Scientist: The site on this bacterial DUF4019 domain-containing protein mixes greasy and aromatic side chains with polar and positively charged ones, across helix, strands and loops. How does a minibinder cover the former without stranding the latter?

The target is: MTVPSLRVSLMTSSLAACLAAALAAQAPVDTAAALRTADTVAHAWLALVDKGEIAKSWDEAALSFQLAVTKTKWTQLVVSARGPFEPFGARHQILARYTTDPPNAPPGQYVLLQYKTDVSGGRQVVETVVPTLDGKRGWRISGYFVRLEQ

The starting binder is: SKEIKEIKELFDKGIDLLGKKGDAKEALKIARKMIKKFNFSKRVVRMLKELIKMLEKIIKDGSTDPEAFKKALAKLVQALTEVQYELFTGESDN

Here is the predicted structure of the unmutated complex.
Amino acid sequence: MTVPSLRVSLMTSSLAACLAAALAAQAPVDTAAALRTADTVAHAWLALVDKGEIAKSWDEAALSFQLAVTKTKWTQLVVSARGPFEPFGARHQILARYTTDPPNAPPGQYVLLQYKTDVSGGRQVVETVVPTLDGKRGWRISGYFVRLEQ
Amino acid sequence: SKEIKEIKELFDKGIDLLGKKGDAKEALKIARKMIKKFNFSKRVVRMLKELIKMLEKIIKDGSTDPEAFKKALAKLVQALTEVQYELFTGESDN
């Protein structure tokens, strides 16, 4: 990060004020509500996946998810990712983070949710679920990742 | 970016080779290419090296065992999942 001169500092301050004004000109985001809604949507969606309703989980996913992966490919991926760990059981949220500018996805409203989830054999996995605000359709899942605990 | 697109394409190709075609030899070439070409995290590299060992055993044994291919496919998908997580979050165990 550069340390600007006094004149650049004034420009930097003016830029920060412009960014704040731009954010204020858009309706303020109620992040607490977004986090709660995202959690509810994630649980409903995970219930579909847990019951093996994989085609429906794709149908109810965000448009960005549907454009990134076909329903057939999603079925192959999710069965392969989850199969070694089935059945999936109790979930405990360990992270809920709101973000608008993830490093490698378009700007938007995202909630990064992580759950520590009981799976077969007394093991645990970390499930990462990424709800996004999908226009008029509301909050929908844009990403799902399963990581072995440790 | 072009690198991210290429990585996804190589993973998709490997997944199809293992999941649809049962082609361990071509999947092994893909896994070796990915480790050599890209600077993955330590966690991803470990997963890809485990996959390589699984594929080498399948080839050595001349195996057509669906369970051996399912395990290899699961490992490749785990590696992809880890890459996608690291790309989205910007976090790495390195």
């Amino acid at each position: 990060m550069t340390v600007p001169s006094l004149r650049v500092s004034l420009m930097t301050s003016s830029l920060a004020a412009c960014l704040a004004a731009a954010l204020a000109a858009q309706a303020p985001v109620d992040t607490a509500a977004a986090l709660r809604t995202a959690d509810t949507v994630a649980h409903a969606w995970l219930a579909l996946v847990d019951k093996g309703e994989i085609a429906k989980s794709w149908d109810e996913a965000a448009l960005s998810f549907q454009l990134a992966v076909t329903k057939t490919k999603w079925t192959q991926l999710v069965v392969s990712a989850r199969g070694p760990f089935e059945p999936f059981g109790a979930r405990h949220q360990i992270l809920a983070r709101y973000t608008t500018d993830p490093p490698n996805a378009p700007p938007g409203q995202y909630v990064l949710l992580q759950y520590k989830t009981d799976v077969s054999g007394g093991r645990q996995v970390v499930e990462t679920v990424v709800p996004t605000l999908d226009g008029k359709r509301g909050w929908r899942i844009s990403g799902y990742f399963v990581r072995l605990e440790q | 970016s072009k690198e991210i697109k290429e990585i996804k394409e190589l993973f998709d190709k490997g997944i199809d080779l293992l999941g649809k075609k049962g082609d361990a030899k071509e999947a092994l070439k893909i896994a070796r290419k990915m480790i050599k070409k890209f600077n993955f995290s330590k966690r991803v590299v470990r997963m890809l090296k485990e996959l390589i060992k699984m594929l080498e055993k399948i080839i050595k044994d001349g195996s057509t065992d669906p369970e051996a291919f399912k395990k290899a496919l699961a490992k490749l998908v785990q590696a992809l999942t880890e890459v996608q997580y690291e790309l989205f979050t910007g976090e790495s165990d390195n």

Colleague: Mainly with its fourth helix, assisted by the first and third. All structures and changes in binding here are computed, not measured. Each step mutates the incumbent, the best binder so far.

Scientist: Take E91N. The binder's E91, in a loop after helix 4, forms a salt bridge with the target's R97.

Colleague: It scores below the incumbent. N91 finds no lasting partner, probably because a shorter, neutral amide cannot replace a carboxylate's attraction to arginine.

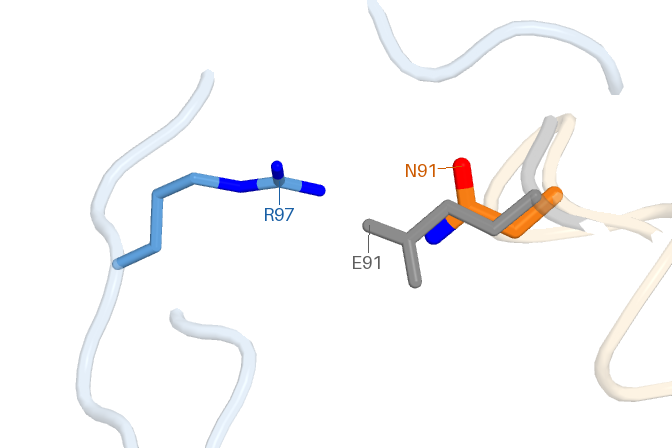
E91N near the target's R97, with the old side chain gray, the new one orange and target residues blue. Only one of the repeated predictions is pictured each time, with dashes for its possible hydrogen bonds; the text follows the consensus of the predictions, so the two can differ.

Scientist: What about D16Y, L73S, V77W and Y85N? D16 in helix 1 pairs with the target's K73. On helix 4, L73 meets target S80, V77 meets L77, S80 and A81, and Y85 hydrogen-bonds to Q114 while resting on T128, F145 and R147.

Colleague: That scores far below, with no reliable placement of the binder. Lost charge, lost packing or a crowding tryptophan could each contribute.

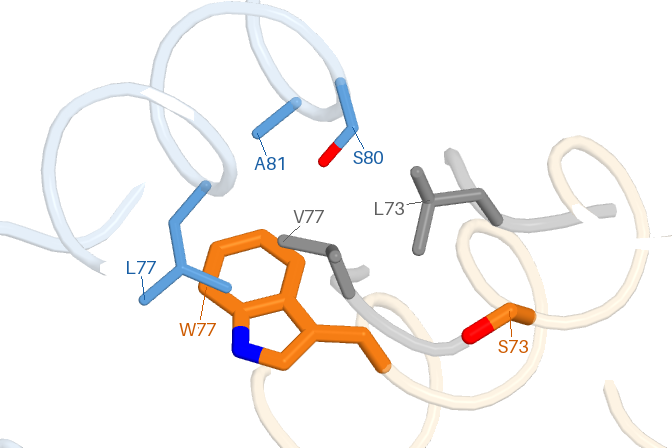
V77W and L73S with the target's L77, S80 and A81.

Scientist: And T81N? This helix 4 threonine sits against the target's F145 and V146.

Colleague: T81N scores above the incumbent and replaces it. N81 only grazes target A81, Y144, F145 and V146, so the contacts don't explain the gain, though an amide might suit the backbone groups of that strand.

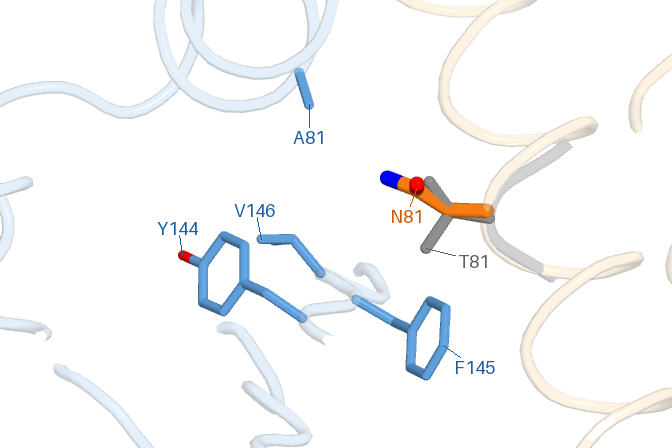
T81N with the target's A81, Y144, F145 and V146.

Scientist: Next come K8R, K20R, R43F and F88H. In helix 1, K8 has no regular partner and K20 brushes target Q76. R43 in helix 3 hydrogen-bonds to the target's L148 backbone, near the like-charged R147. F88 in helix 4 nestles among target P102, A105, Y110, L112 and V130.

Colleague: The combination falls far below the incumbent, and its position is uncertain. Polar histidine may suit that hydrophobic pocket poorly, but R43's hydrogen-bonding group goes too.

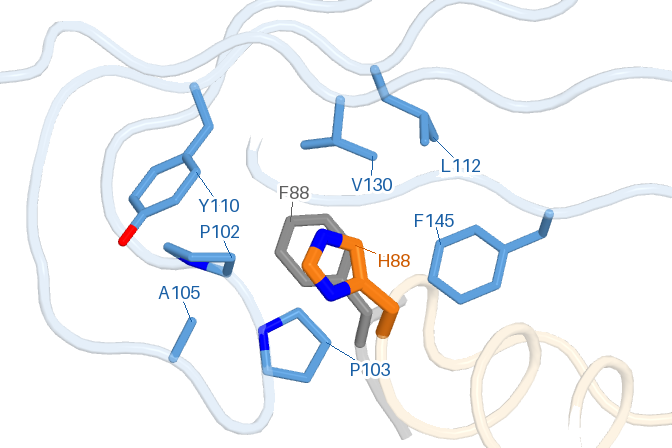
F88H with target residues including P102, Y110, L112 and V130.

Scientist: How about Q84G, where the helix 4 glutamine leans on the target's F145?

Colleague: It scores about level, so Q84 stays. Glycine hardly reaches F145, while the binder's N81 now lies against target V146 and hydrogen-bonds to its backbone. Either that compensates or glutamine contributes little.

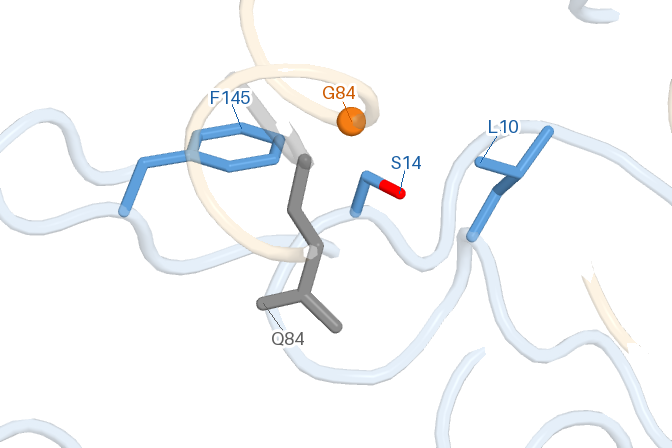
Q84G with the target's L10, S14 and F145.

Scientist: Consider L73Q, L87F, F88L and T89L, all in helix 4. L73 touches target S80, L87's backbone hydrogen-bonds to N104, F88 occupies its pocket, and T89 touches L112.

Colleague: Together they score below the incumbent. Q73 hydrogen-bonds to S80, F87 keeps the backbone bond and leans on N104, L89 retains L112, and N81 bonds to the V146 backbone. But L88 trades the pocket for target F145, the likeliest cost, although it isn't isolated.

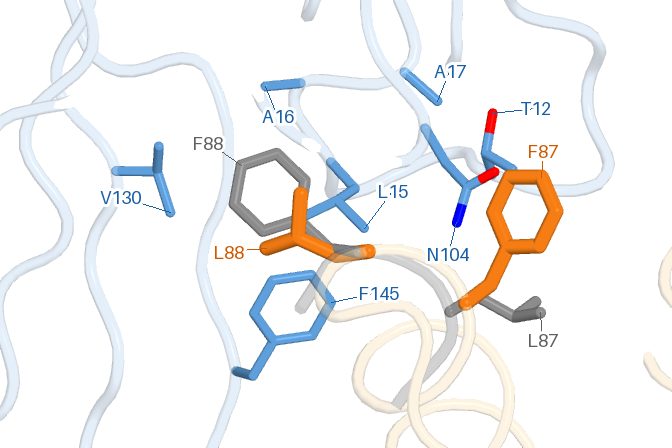
F88L and L87F with target residues including N104, V130 and F145.

Scientist: What does E26K do? E26, in the binder's helix 2, has no stable contact with the target.

Colleague: The two score much the same, and the incumbent stands. Lysine makes no contact either, so the charge reversal is presumably too remote to matter.

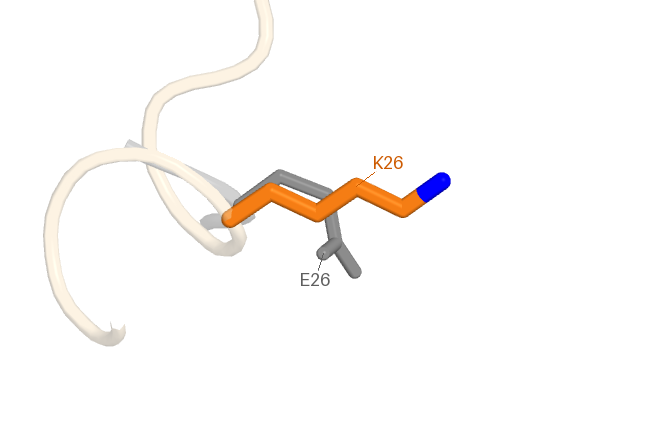
E26K, with no target residue close enough to be drawn.

Scientist: Now K8I, K20L, R43E and L87V. K8 is unpartnered, K20 skims target Q76, R43 bonds to the L148 backbone near R147, and L87's backbone bonds to N104.

Colleague: They score far below, and no dependable arrangement emerges. Glutamate might complement R147, but its side chain cannot donate arginine's hydrogen bond. Valine also favors helices less than leucine does. The cause remains unresolved.

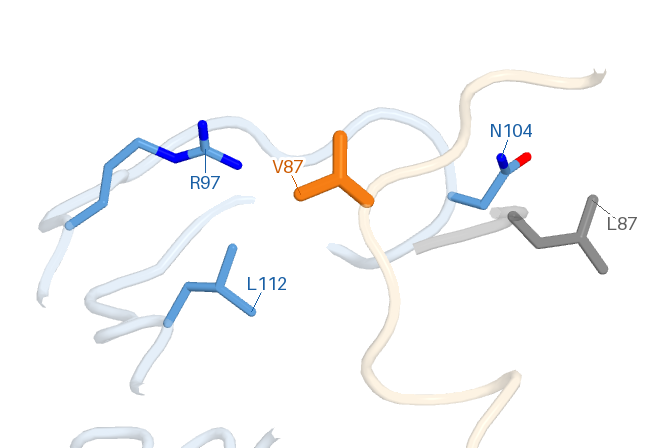
L87V laid onto the earlier design's pose, with the target's R97, N104 and L112.

Scientist: Suppose we combine R43F, L73I, Y85F and E91G. The old side chains engage the target's L148 backbone, S80, Q114 and R97 respectively, with Y85 also covering T128, F145 and R147.

Colleague: This lands far below the incumbent. F43 and G91 lose their partners, and I73 scarcely meets S80. F85 preserves the packing but lacks the hydroxyl for Q114. Several polar links vanish together, and the step with E91N suggests the salt bridge accounts for part of the drop.

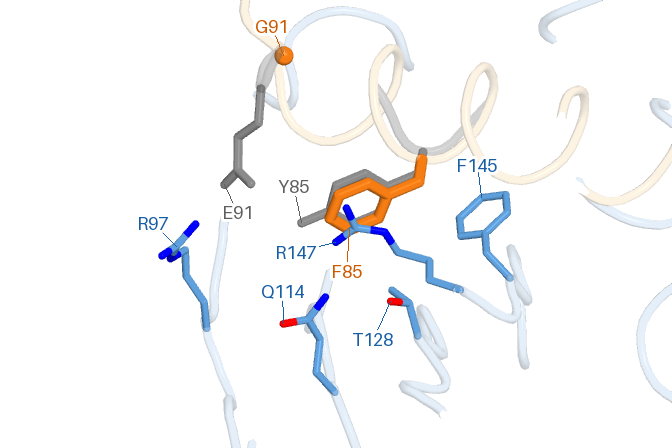
Y85F and E91G with the target's R97, Q114, T128, F145 and R147.

Scientist: And R46K, A74S, Y85W and L87F? R46 in helix 3 brushes target Q150, and A74 in helix 4 rests on P84. Y85 still bonds to Q114 beside F145, and L87 to N104.

Colleague: Far below the incumbent is where that scores. The binder shifts, and R43 loses its bond to L148. K46 disengages, S74 just skirts target S80 and P84, and F87 holds on to N104. W85 keeps T128 and R147 but loses Q114 and F145. Its bulk might force the shift, though the other mutations could contribute.

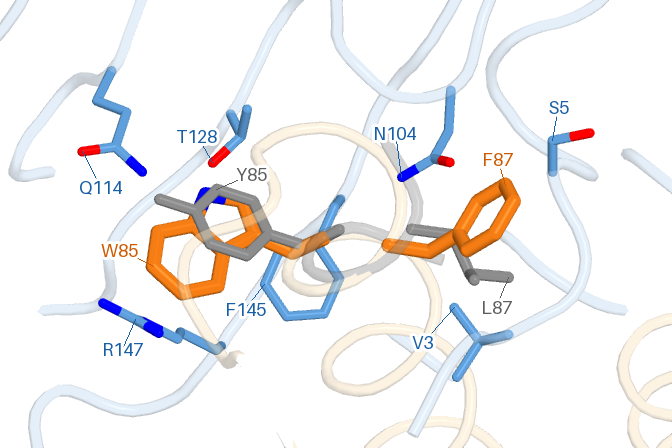
Y85W and L87F with target residues including N104, Q114, T128, F145 and R147.

Scientist: Then there are G14A, I15H, E26K and F40L. I15 in helix 1 lies against the target's Q76 and L77. Its neighbor G14, E26 and the loop residue F40 make no consistent target contact.

Colleague: This set scores above the incumbent, and all four carry forward. H15 keeps those partners and adds packing and a hydrogen bond to target S80. N81 bonds to the V146 backbone, while L73 and V77 loosen from S80 and Y85 loses Q114. Histidine plausibly suits this partly polar helix face. A14, K26 and L40 remain out of contact, but alanine could steady helix 1, so credit can't be assigned.

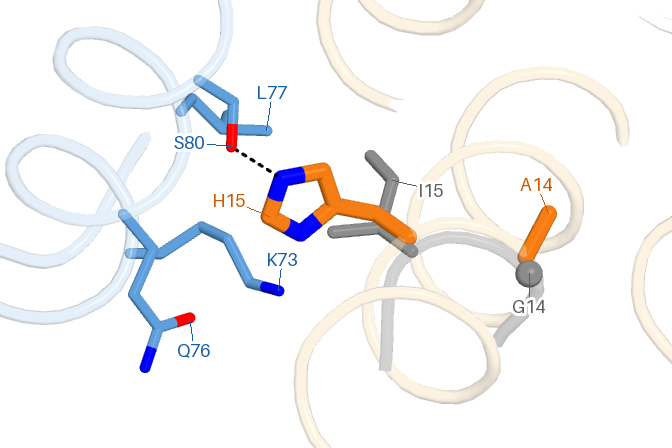
I15H and G14A with the target's K73, Q76, L77 and S80.

Scientist: What of K20Y, L73Y, A74Q and F88M? K20 and L73 lightly touch target Q76 and S80, A74 meets P84, and F88's pocket now includes T99.

Colleague: The variant scores far below, despite new contacts. Y20 hydrogen-bonds to Q76, Y73 covers S80, Q74 retains P84, and binder D12 pairs with target K73. However, H15 leaves Q76 and S80 for K73, and M88 reaches only V130 and F145. The tyrosines may displace histidine, and methionine seems a poor substitute for the ring.

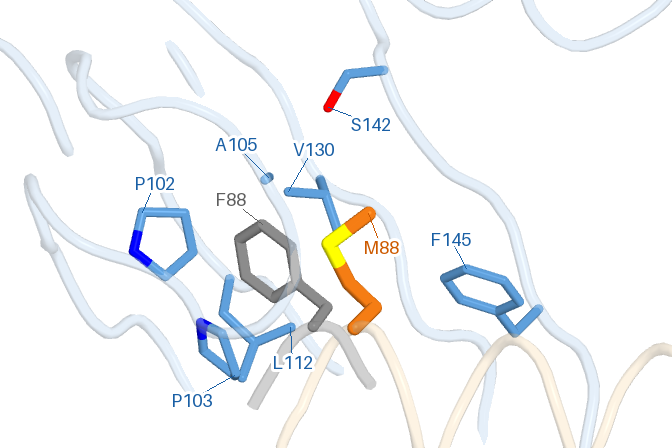
F88M with target residues including P102, L112, V130 and F145.

Scientist: Take A74T alone, changing the alanine against the target's P84.

Colleague: It scores on a par with the incumbent, which keeps alanine. T74 touches target P84 and F85 and hydrogen-bonds to the S80 backbone, and a little packing appears elsewhere. Threonine's weaker helix preference may offset those additions.

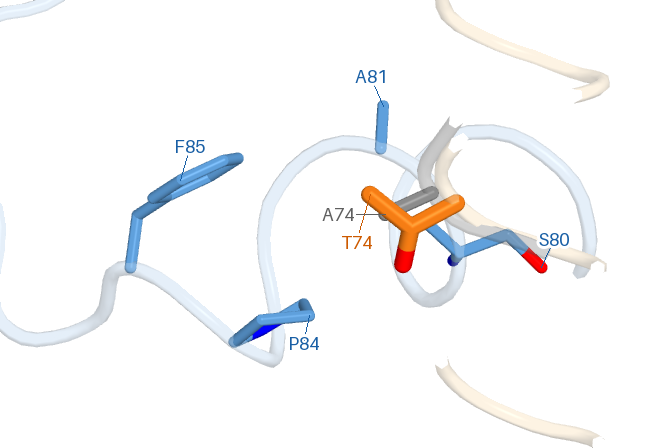
A74T with the target's S80, A81, P84 and F85.

Scientist: And G90L? This glycine, just past helix 4, only skims the target's P103.

Colleague: Leucine scores far below glycine. It does settle against P103, so the contacts don't explain the loss. Glycine can adopt backbone angles that strain other residues, and the helix exit may need them.

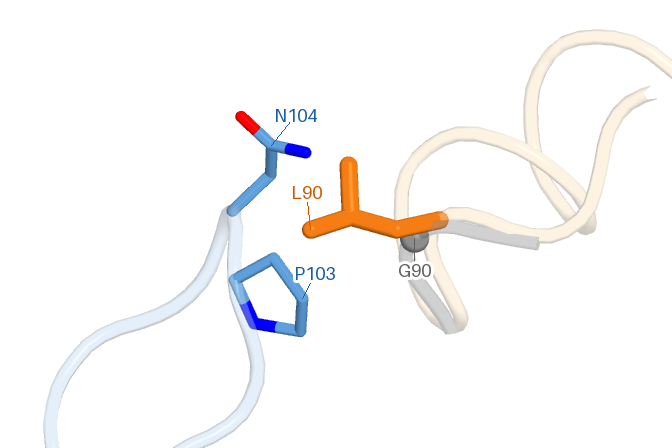
G90L with the target's P103 and N104.

Scientist: How does Y85L fare? In the incumbent, Y85 rests on the target's T128.

Colleague: It scores above and becomes the incumbent. L85 contacts both T128 and F145. The binder's M47 and Q78 now meet target R147, and D12 forms a salt bridge with K73. With tyrosine's bond to Q114 already gone, a compact hydrophobic side chain probably lets the helix seat better.

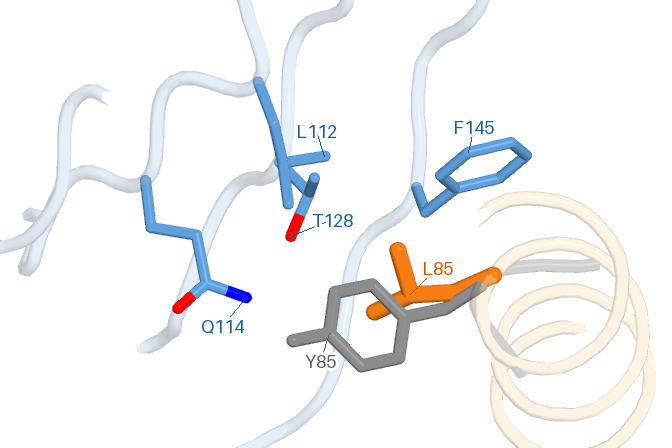
Y85L with the target's L112, Q114, T128 and F145.

Scientist: What about H15S? H15 lies along target Q76, L77 and S80, hydrogen-bonding to S80.

Colleague: That drops far below the incumbent. S15 hydrogen-bonds to target K73 and, through its backbone, to Q76, and binder L73 returns to S80. But the ring's packing disappears, M47 and Q78 lose R147, and Q78 loses a bond to the L148 backbone. Hydrogen bonding without bulk appears insufficient here.

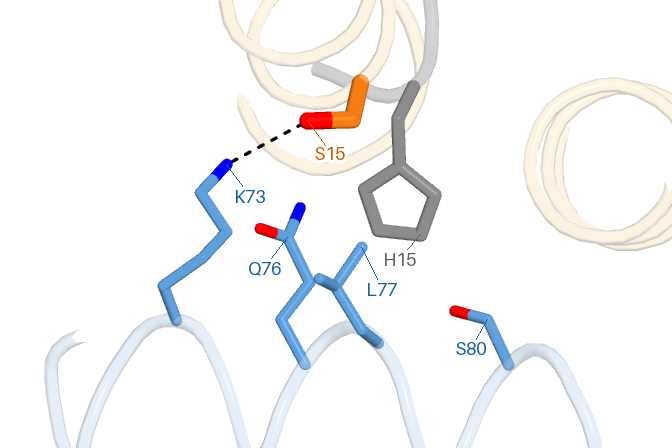
H15S with the target's K73, Q76, L77 and S80.

Scientist: Which design comes out best?

Colleague: The one carrying G14A, I15H, E26K, F40L, T81N and Y85L. It scores far above the start, with a confidently predicted interface.

Its sequence is: SKEIKEIKELFDKAHDLLGKKGDAKKALKIARKMIKKFNLSKRVVRMLKELIKMLEKIIKDGSTDPEAFKKALAKLVQALNEVQLELFTGESDN

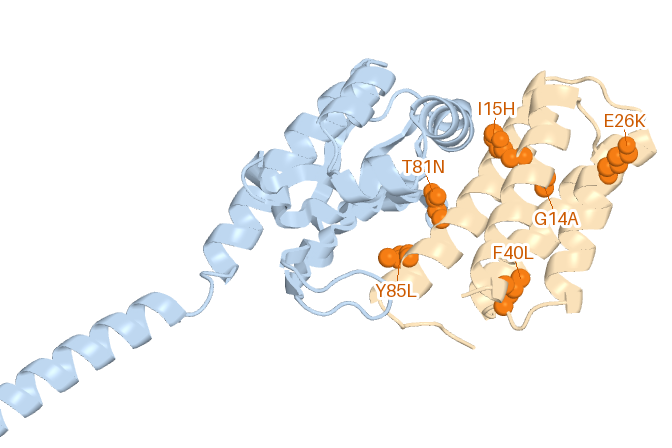
The final complex, with the target pale blue, the binder pale orange and side chains that differ from the start as orange spheres.

Scientist: So what does this target want from a binder?

Colleague: The predictions favor histidine at binder position 15, packing along the target's helix and bonding to S80, asparagine at 81 facing the V146 backbone, and leucine at 85 against T128 and F145. They favor glycine over leucine at 90, and an acid at 91 for target R97. Acids at 12 and 16 meet target K73, though neither is tested alone.

Phenylalanine at 88, in the pocket around target L112 and V130, and arginine at 43 also look worth keeping, with the caveat that their losing replacements always come with other mutations. Positions 26, 74 and 84 tolerate the single swaps tried. The predictions argue against shrinking position 15 to serine, neutralizing 91, or adding contacts at the expense of the pocket and the backbone's fit.